# A nanobody against a DUF4286 family protein

The nanobody covered a mixed surface on a DUF4286 family protein from Alphaproteobacteria, where helices and strands met a long loop. The site offered aromatic side chains, scattered charges and exposed backbone.

Target sequence: MIHMVMVDIAPEQEAAFNEWYENVHIPEILACPGWRAATRRLVDEGGPKYAALYEIDGPEVYDTPEFNAIKGFGPFTAFVTNFRRIRLKPIPGRPGDWVVAS

Starting nanobody: QVQLVESGGGLVQPGGSLRLSCVASGFTFPDSDLTVDGWFRQAPGKEREGLSRIDVRDPSYTSYSDSVKGRFTISRDNAKNTVYLQMNSLKPEDTAVYYCARLVISFRAPEGIEYWGQGTQVTVSS

Folding the sequences together gives this model.
Amino acid sequence: MIHMVMVDIAPEQEAAFNEWYENVHIPEILACPGWRAATRRLVDEGGPKYAALYEIDGPEVYDTPEFNAIKGFGPFTAFVTNFRRIRLKPIPGRPGDWVVAS
Amino acid sequence: QVQLVESGGGLVQPGGSLRLSCVASGFTFPDSDLTVDGWFRQAPGKEREGLSRIDVRDPSYTSYSDSVKGRFTISRDNAKNTVYLQMNSLKPEDTAVYYCARLVISFRAPEGIEYWGQGTQVTVSS
């Protein structure tokens, strides 16, 4: 299952937010049970500007003490806007694997 | 049941000061780690403008729009569940209805939930 969070960040906080996200936020999330991998991208069109994508075992990963101890966006919470969360699951009865070019 | 109630608006001369209050009631403390209070205003014929935001869990984390930075101060008394806006050096262009709002973000939901007060009128006029 993929958990994706998209946000905008105040411009004057952007560089510090990116550094904190990569060096503090992602490592602490990946230490939680059921959070398997993470990547972060700039959204090319349509915004919000940044997307963080995580491979998770399922929605039960939100219910652990470890995850609930994480304080959201930390010192950047008042500077974050346009929050969206999208969760992707496999289509029932269909493979979710990458189809690669031959 | 959840309620945000603004007070402290009124008529003030240019260069004067006002302090707005917003009392929050009926909120169950959510498992969500992200609760942000904010002040907004809307002048006649204009879009609603965001002025300032404060992290409810750590009120030392604040942000301001450029239009009010240096003149307005957001603060919060967690014991009273009240957020304040101290407005100094008021100008006629600050005349508007001022709203407090609470944004509750849960990673279990696709978007945040916004709660709004009814607004309080601020008029800056000689």

All structures and outcomes described here were computed, with no affinity measurements behind them. Numbering is sequential along each chain and follows no antibody scheme.

At the start, CDR1, CDR2 and framework residue S63 lay along the target loop from G72 to T81, while CDR3 reached target Y62, F67, F83 and R85. Each round was compared with the best design so far, called the parent.

## CDR3 between helix and strand

Round 1 tried F107->W. The binder's phenylalanine had rested against target V5, F67 and F83, its backbone hydrogen-bonded to R85. In the presence of tryptophan, predicted binding appeared essentially unaffected, and the parent stayed. The larger ring exchanged target V5 for Y62 and F73, and binder D55 gained a hydrogen bond to target T77. The site apparently accommodated extra bulk without rewarding it.

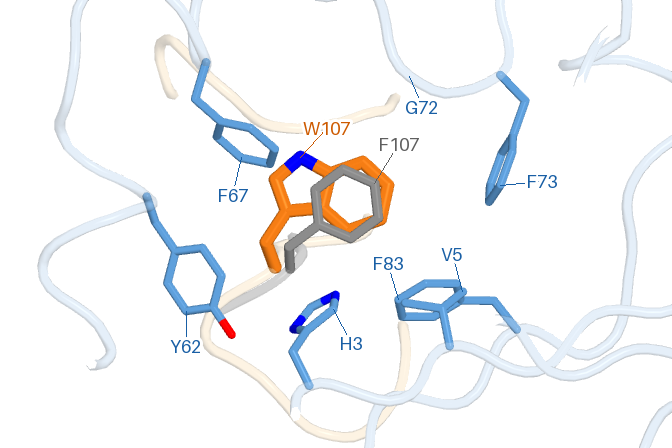
F107->W is shown with the old side chain in gray, the new in orange, and target residues including Y62, F67 and F83 in blue. Only one of the repeated predictions is pictured each time, with dashes for its possible hydrogen bonds; some don't hold up in repeat predictions, and the text doesn't count them.

Round 2 combined R108->F/E111->F. Binder R108 had lain against target Y62, hydrogen-bonded to its backbone and formed a salt bridge with D63, while its own backbone bonded to R85. Binder E111 had only grazed target F83. If tested, this variant would be expected to fall behind the parent. It could not be placed reliably on the target. Losing arginine's polar interactions was a plausible cause, but neither change was isolated.

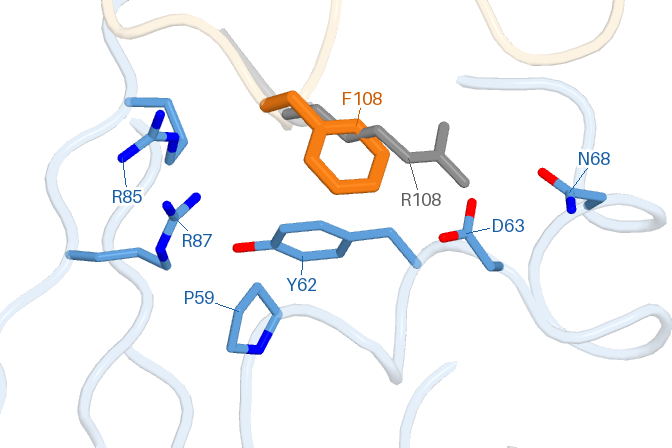
R108->F is shown near target Y62, D63, N68 and R85.

## CDR1 and the target loop

Round 3 introduced L34->D/T62->N. Binder L34 had leaned on target G72 and F73, while binder T62, in CDR2, had brushed A78 and F79. Against the target, the pair made for a better predicted binder and was carried forward. D34 touched target G72 and T77 and hydrogen-bonded to the F73 backbone, whereas N62 remained peripheral. Binder S32 and R108 gained hydrogen bonds to target N68, and binder Y61 lost contact with G74. A carboxylate can accept a bond from an exposed backbone amide, as leucine cannot, which made D34 the likelier contributor.

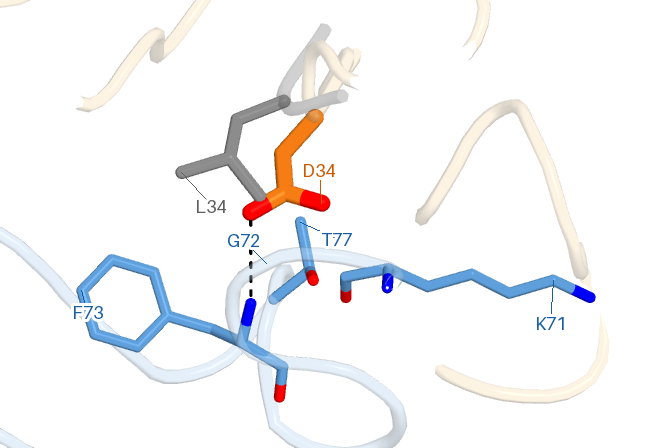
L34->D is shown beside target K71, G72, F73 and T77.

Round 4 made the change T35->L at a binder position with no persistent target contact. The prediction was that it strengthened binding, and it joined the parent. Leucine only skimmed target T77, so the contacts did not explain the gain; it may have steadied CDR1.

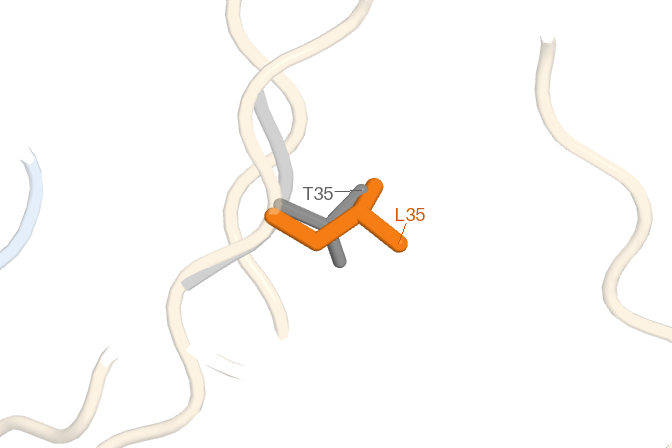
T35->L is shown with no target residue near enough to draw.

## CDR3 and the aromatic patch

Round 5 tried N62->T/R108->Y. Binder N62 had grazed target A78 and F79. In this parent, R108 touched target Y62 and hydrogen-bonded to its backbone, to N68 and to R85. Predicted affinity for the variant went down. Tyrosine kept the Y62 and R85 interactions and bonded to target D63 in place of N68, while binder F107 lost target F73. With the threonine still peripheral, the loss of arginine's charge or flexibility seemed the likelier cause.

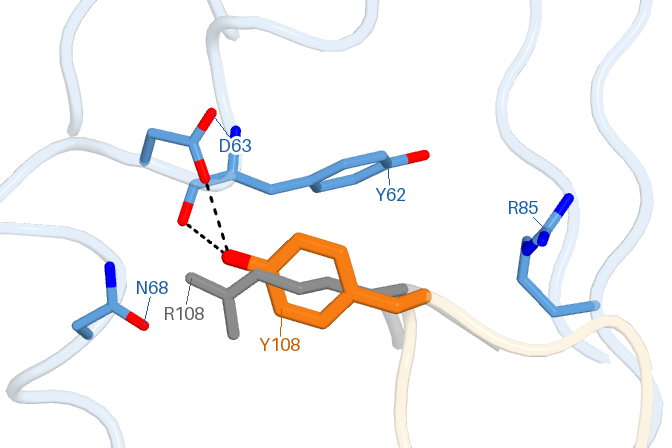
R108->Y is shown with target Y62, D63, N68 and R85.

Round 6 paired F107->I/R108->F. Binder F107 had sat among target H3, F67, G72, F73 and F83, with R108 engaging Y62, N68 and R85. In the presence of both changes, predicted binding appeared greatly diminished. No dependable arrangement of the complex emerged. Phenylalanine could not have supplied arginine's side-chain hydrogen bonds, although this round alone could not apportion the loss.

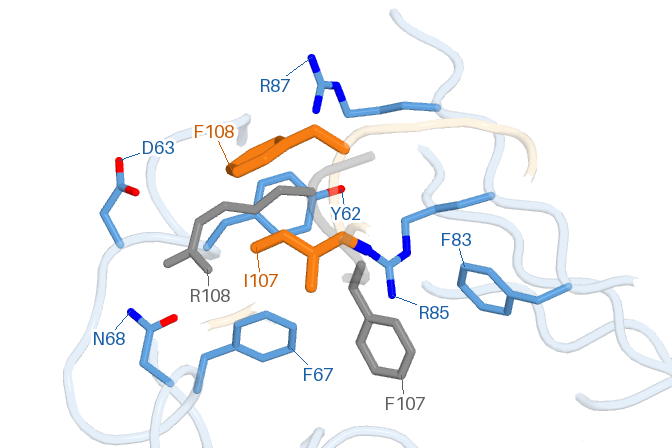
F107->I/R108->F is shown among target residues including Y62, D63, F67 and F83.

Round 7 replaced the same binder ring, with the same aromatic neighbors, through F107->S alone. If tested, this variant would be expected to come out about level with the parent, which was retained. Serine touched target Y62 and F67 and kept the backbone bond to R85. As tryptophan had also preserved that bond, backbone pairing may have mattered more here than side-chain size.

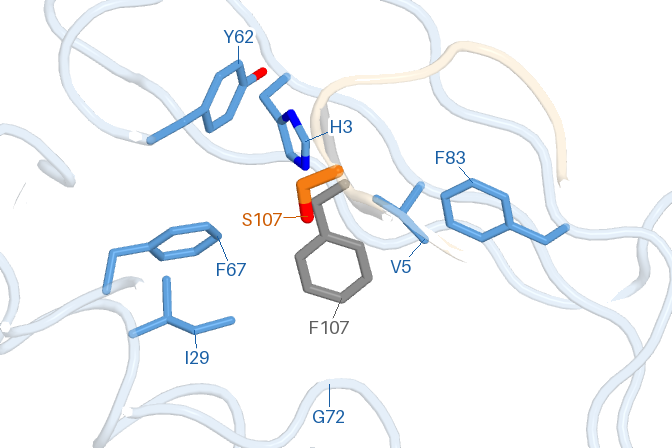
F107->S is shown with target residues including H3, Y62, F67 and F83.

Round 8 combined F107->I/G112->A, altering that ring in the aromatic patch and a binder glycine that had brushed target F83. The pair made for a better binder in the prediction and became the parent. I107 met target H3, Y62 and F67 and kept the R85 bond, A112 still only brushed F83, and binder R53 lost its bond to the target V80 backbone. Isoleucine may have fitted well, or alanine may have stiffened the loop, but neither was tried alone. The result also pointed toward R108->F as the liability in round 6.

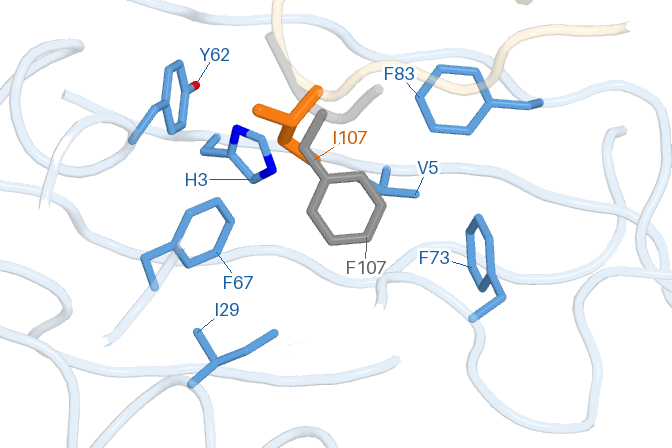
F107->I is shown with target residues including H3, Y62, F67 and F73.

## The rim of the site and the CDR3 contacts

Round 9 tried S32->N/R53->N. Binder S32 had touched and hydrogen-bonded to target N68, and R53 had rested on target T81. The computed expectation was that binding remained about the same, so the parent stood. N32 preserved the N68 interactions and N53 shifted to target A78, apparently an even exchange.

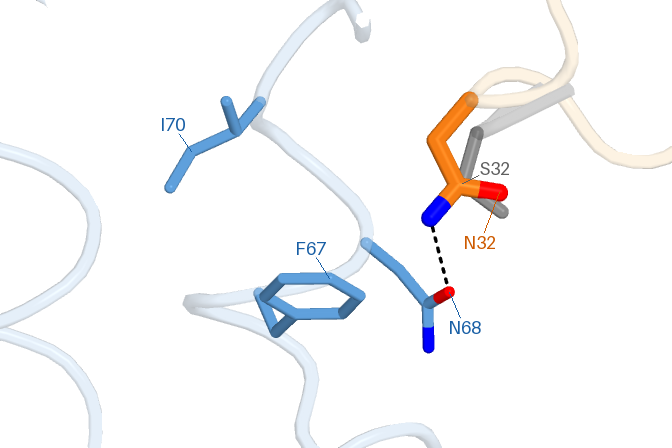
S32->N is shown beside target F67, N68 and I70.

Round 10 isolated N62->T, at the binder's glancing contact with target A78 and F79. Predicted affinity stayed about the same, and asparagine was kept. Threonine made equally faint contact, supporting D34 as the source of the gain in round 3.

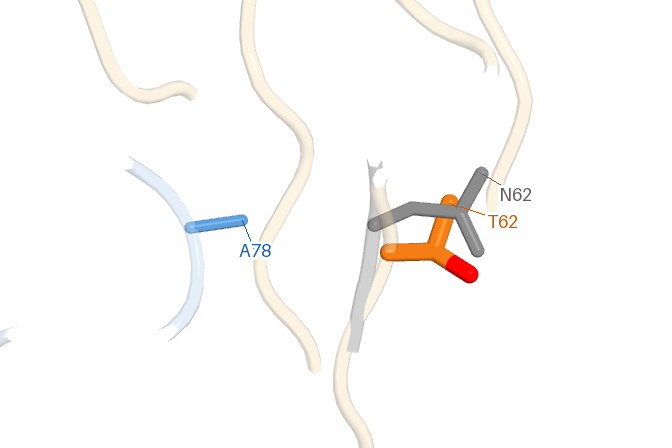
N62->T is shown next to target A78.

Round 11 introduced S106->M/R108->H. Binder S106 had skimmed target F83, while R108 held target Y62 and R85 and, in this parent, formed the D63 salt bridge. With these changes present, modelled binding appeared sharply diminished. The binder's placement was too uncertain to read contacts. Histidine, shorter and mostly uncharged, probably substituted poorly for arginine, though methionine may have contributed.

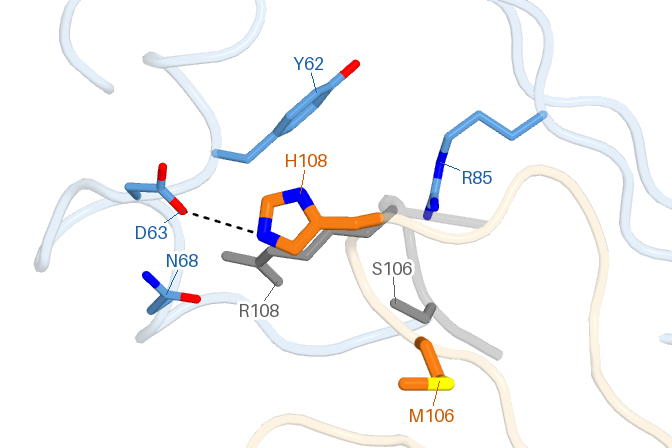
S106->M/R108->H is shown with target Y62, D63, N68 and R85.

## CDR1 and its neighbors along the loop

Round 12 applied S32->T to the binder serine bonded to target N68. In a test, it would be expected to finish roughly level with the parent, and it was not adopted. Threonine still touched N68 but lost the hydrogen bond, suggesting that this bond contributed little.

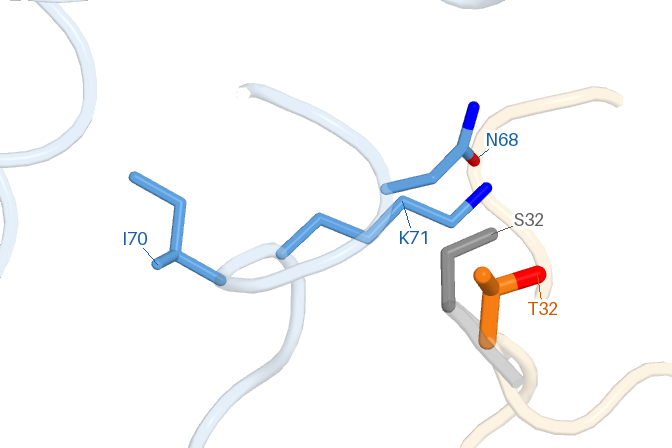
S32->T is shown near target N68, I70 and K71.

Round 13 tried D34->F. The binder's aspartate had hydrogen-bonded to the backbone of target G72 and F73 and touched G72 and T77. Against this target, phenylalanine made for a far worse predicted binder. The ring lay on G72 and F73 without those bonds, and binder I105 lost target F73. Binder R53 regained its bond to target V80 and I107 reached F83, evidently without compensating. As with the original leucine, a nonpolar group probably left the loop's backbone unsatisfied.

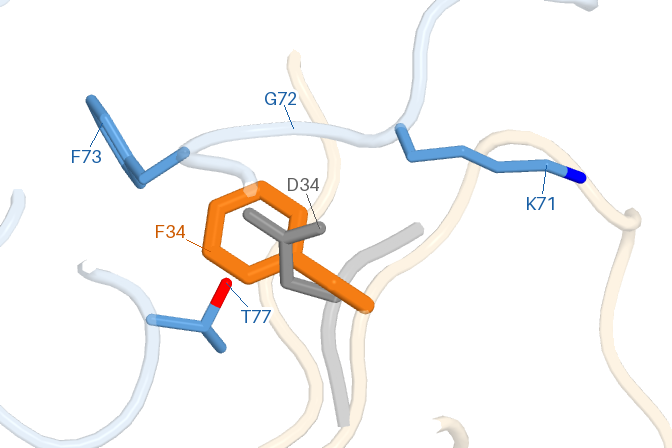
D34->F is shown against target K71, G72, F73 and T77.

Round 14 combined N62->F/I105->V. Binder N62 had grazed target A78 and F79, and I105 had nestled against target F73 and F83. The prediction was that binding hardly changed, and the parent remained. Both replacements reproduced the earlier contacts, suggesting that valine was large enough and that the new ring found little to grip.

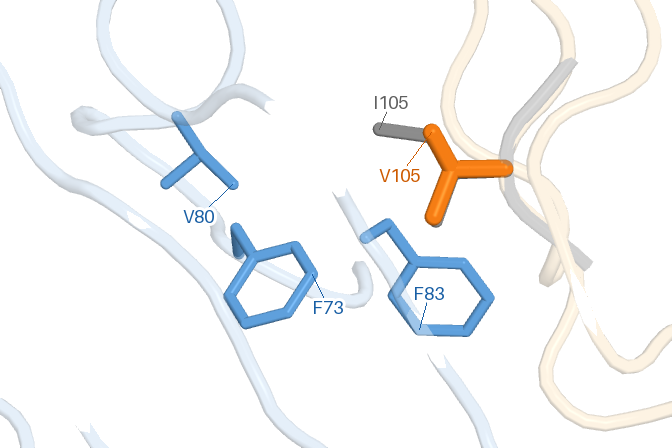
I105->V is shown with target F73, V80 and F83.

Round 15 made the change D31->S at a CDR1 residue lacking any lasting target contact. Predicted affinity held about steady, leaving the parent in place. Serine likewise found no stable partner, so the charge there seemed dispensable.

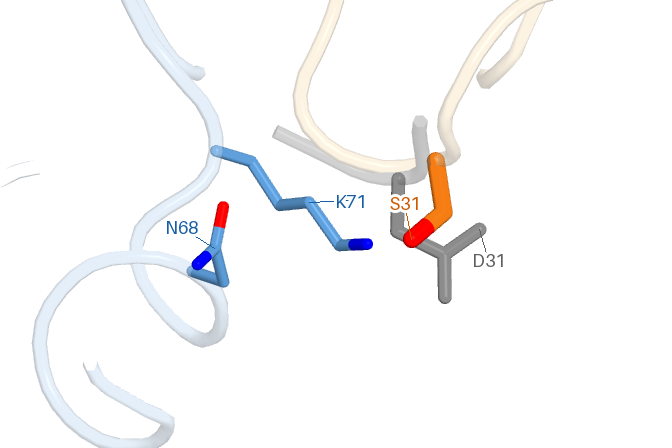
D31->S is shown near target N68 and K71.

Round 16 paired D34->E/E111->G. Binder D34 had bonded to the target G72 and F73 backbone, and E111 had brushed F83. In the presence of the pair, predicted binding appeared diminished. E34 kept the backbone bonds and added another to target T77, yet binder I105 again lost F73. The longer side chain may have disturbed nearby packing, although the glycine could also have been responsible.

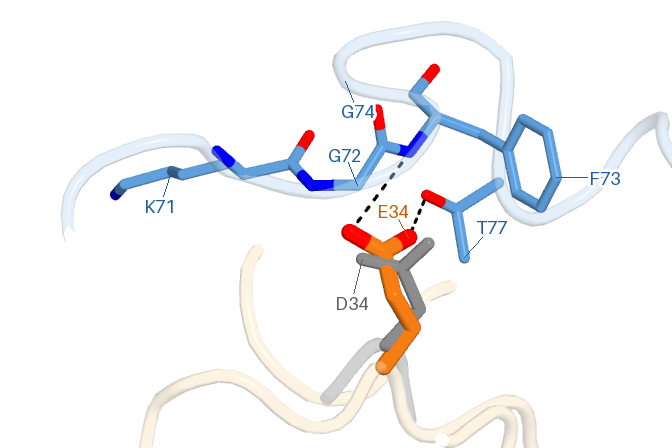
D34->E is shown beside target residues including G72, F73 and T77.

Round 17 tried N62->T/E111->G, at binder positions that had lightly touched target A78 and F79, and F83, respectively. If tested, the variant would be expected to run about level with the parent, which was kept. The contacts remained marginal. This tolerance of G111 implicated D34->E in the preceding loss.

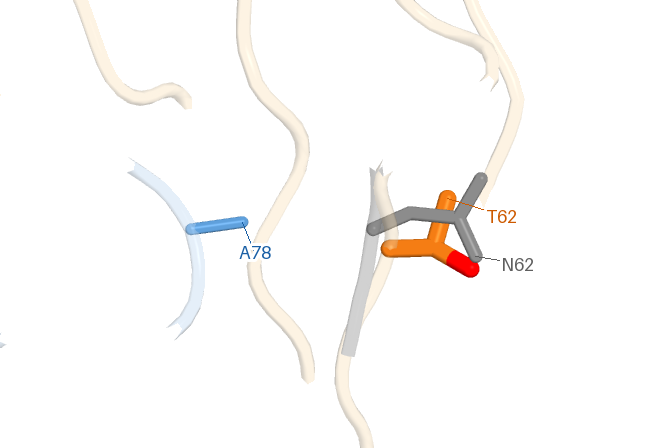
N62->T is shown alongside target A78.

## The assembled interface

The best design was the parent established in round 8, carrying L34->D/T35->L/T62->N/F107->I/G112->A. Its predicted binding was far better than that of the start, and its interface was modelled with moderate confidence.

Final nanobody: QVQLVESGGGLVQPGGSLRLSCVASGFTFPDSDDLVDGWFRQAPGKEREGLSRIDVRDPSYNSYSDSVKGRFTISRDNAKNTVYLQMNSLKPEDTAVYYCARLVISIRAPEAIEYWGQGTQVTVSS

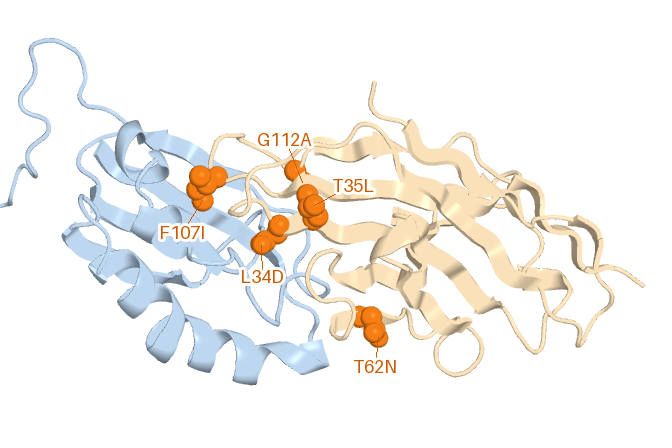
The final complex is shown with the target in pale blue, the binder in pale orange, and side chains differing from the start as orange spheres.

The predictions favored a short hydrogen-bond acceptor, aspartate, at binder position 34, facing the backbone of target G72 and F73. They also favored arginine at 108, beside target Y62 and D63: every variant replacing it fared worse, though each carried another change. Leucine was preferred at 35, and I107 with A112 as a pair. Position 107 accepted very different sizes while its backbone held target R85, and either isoleucine or valine served at 105 against target F73 and F83. Binder positions 31, 32, 53 and 62 tolerated the changes tried. The predictions argued against aromatic rings at 108, and against nonpolar side chains, and probably longer acidic ones, at 34.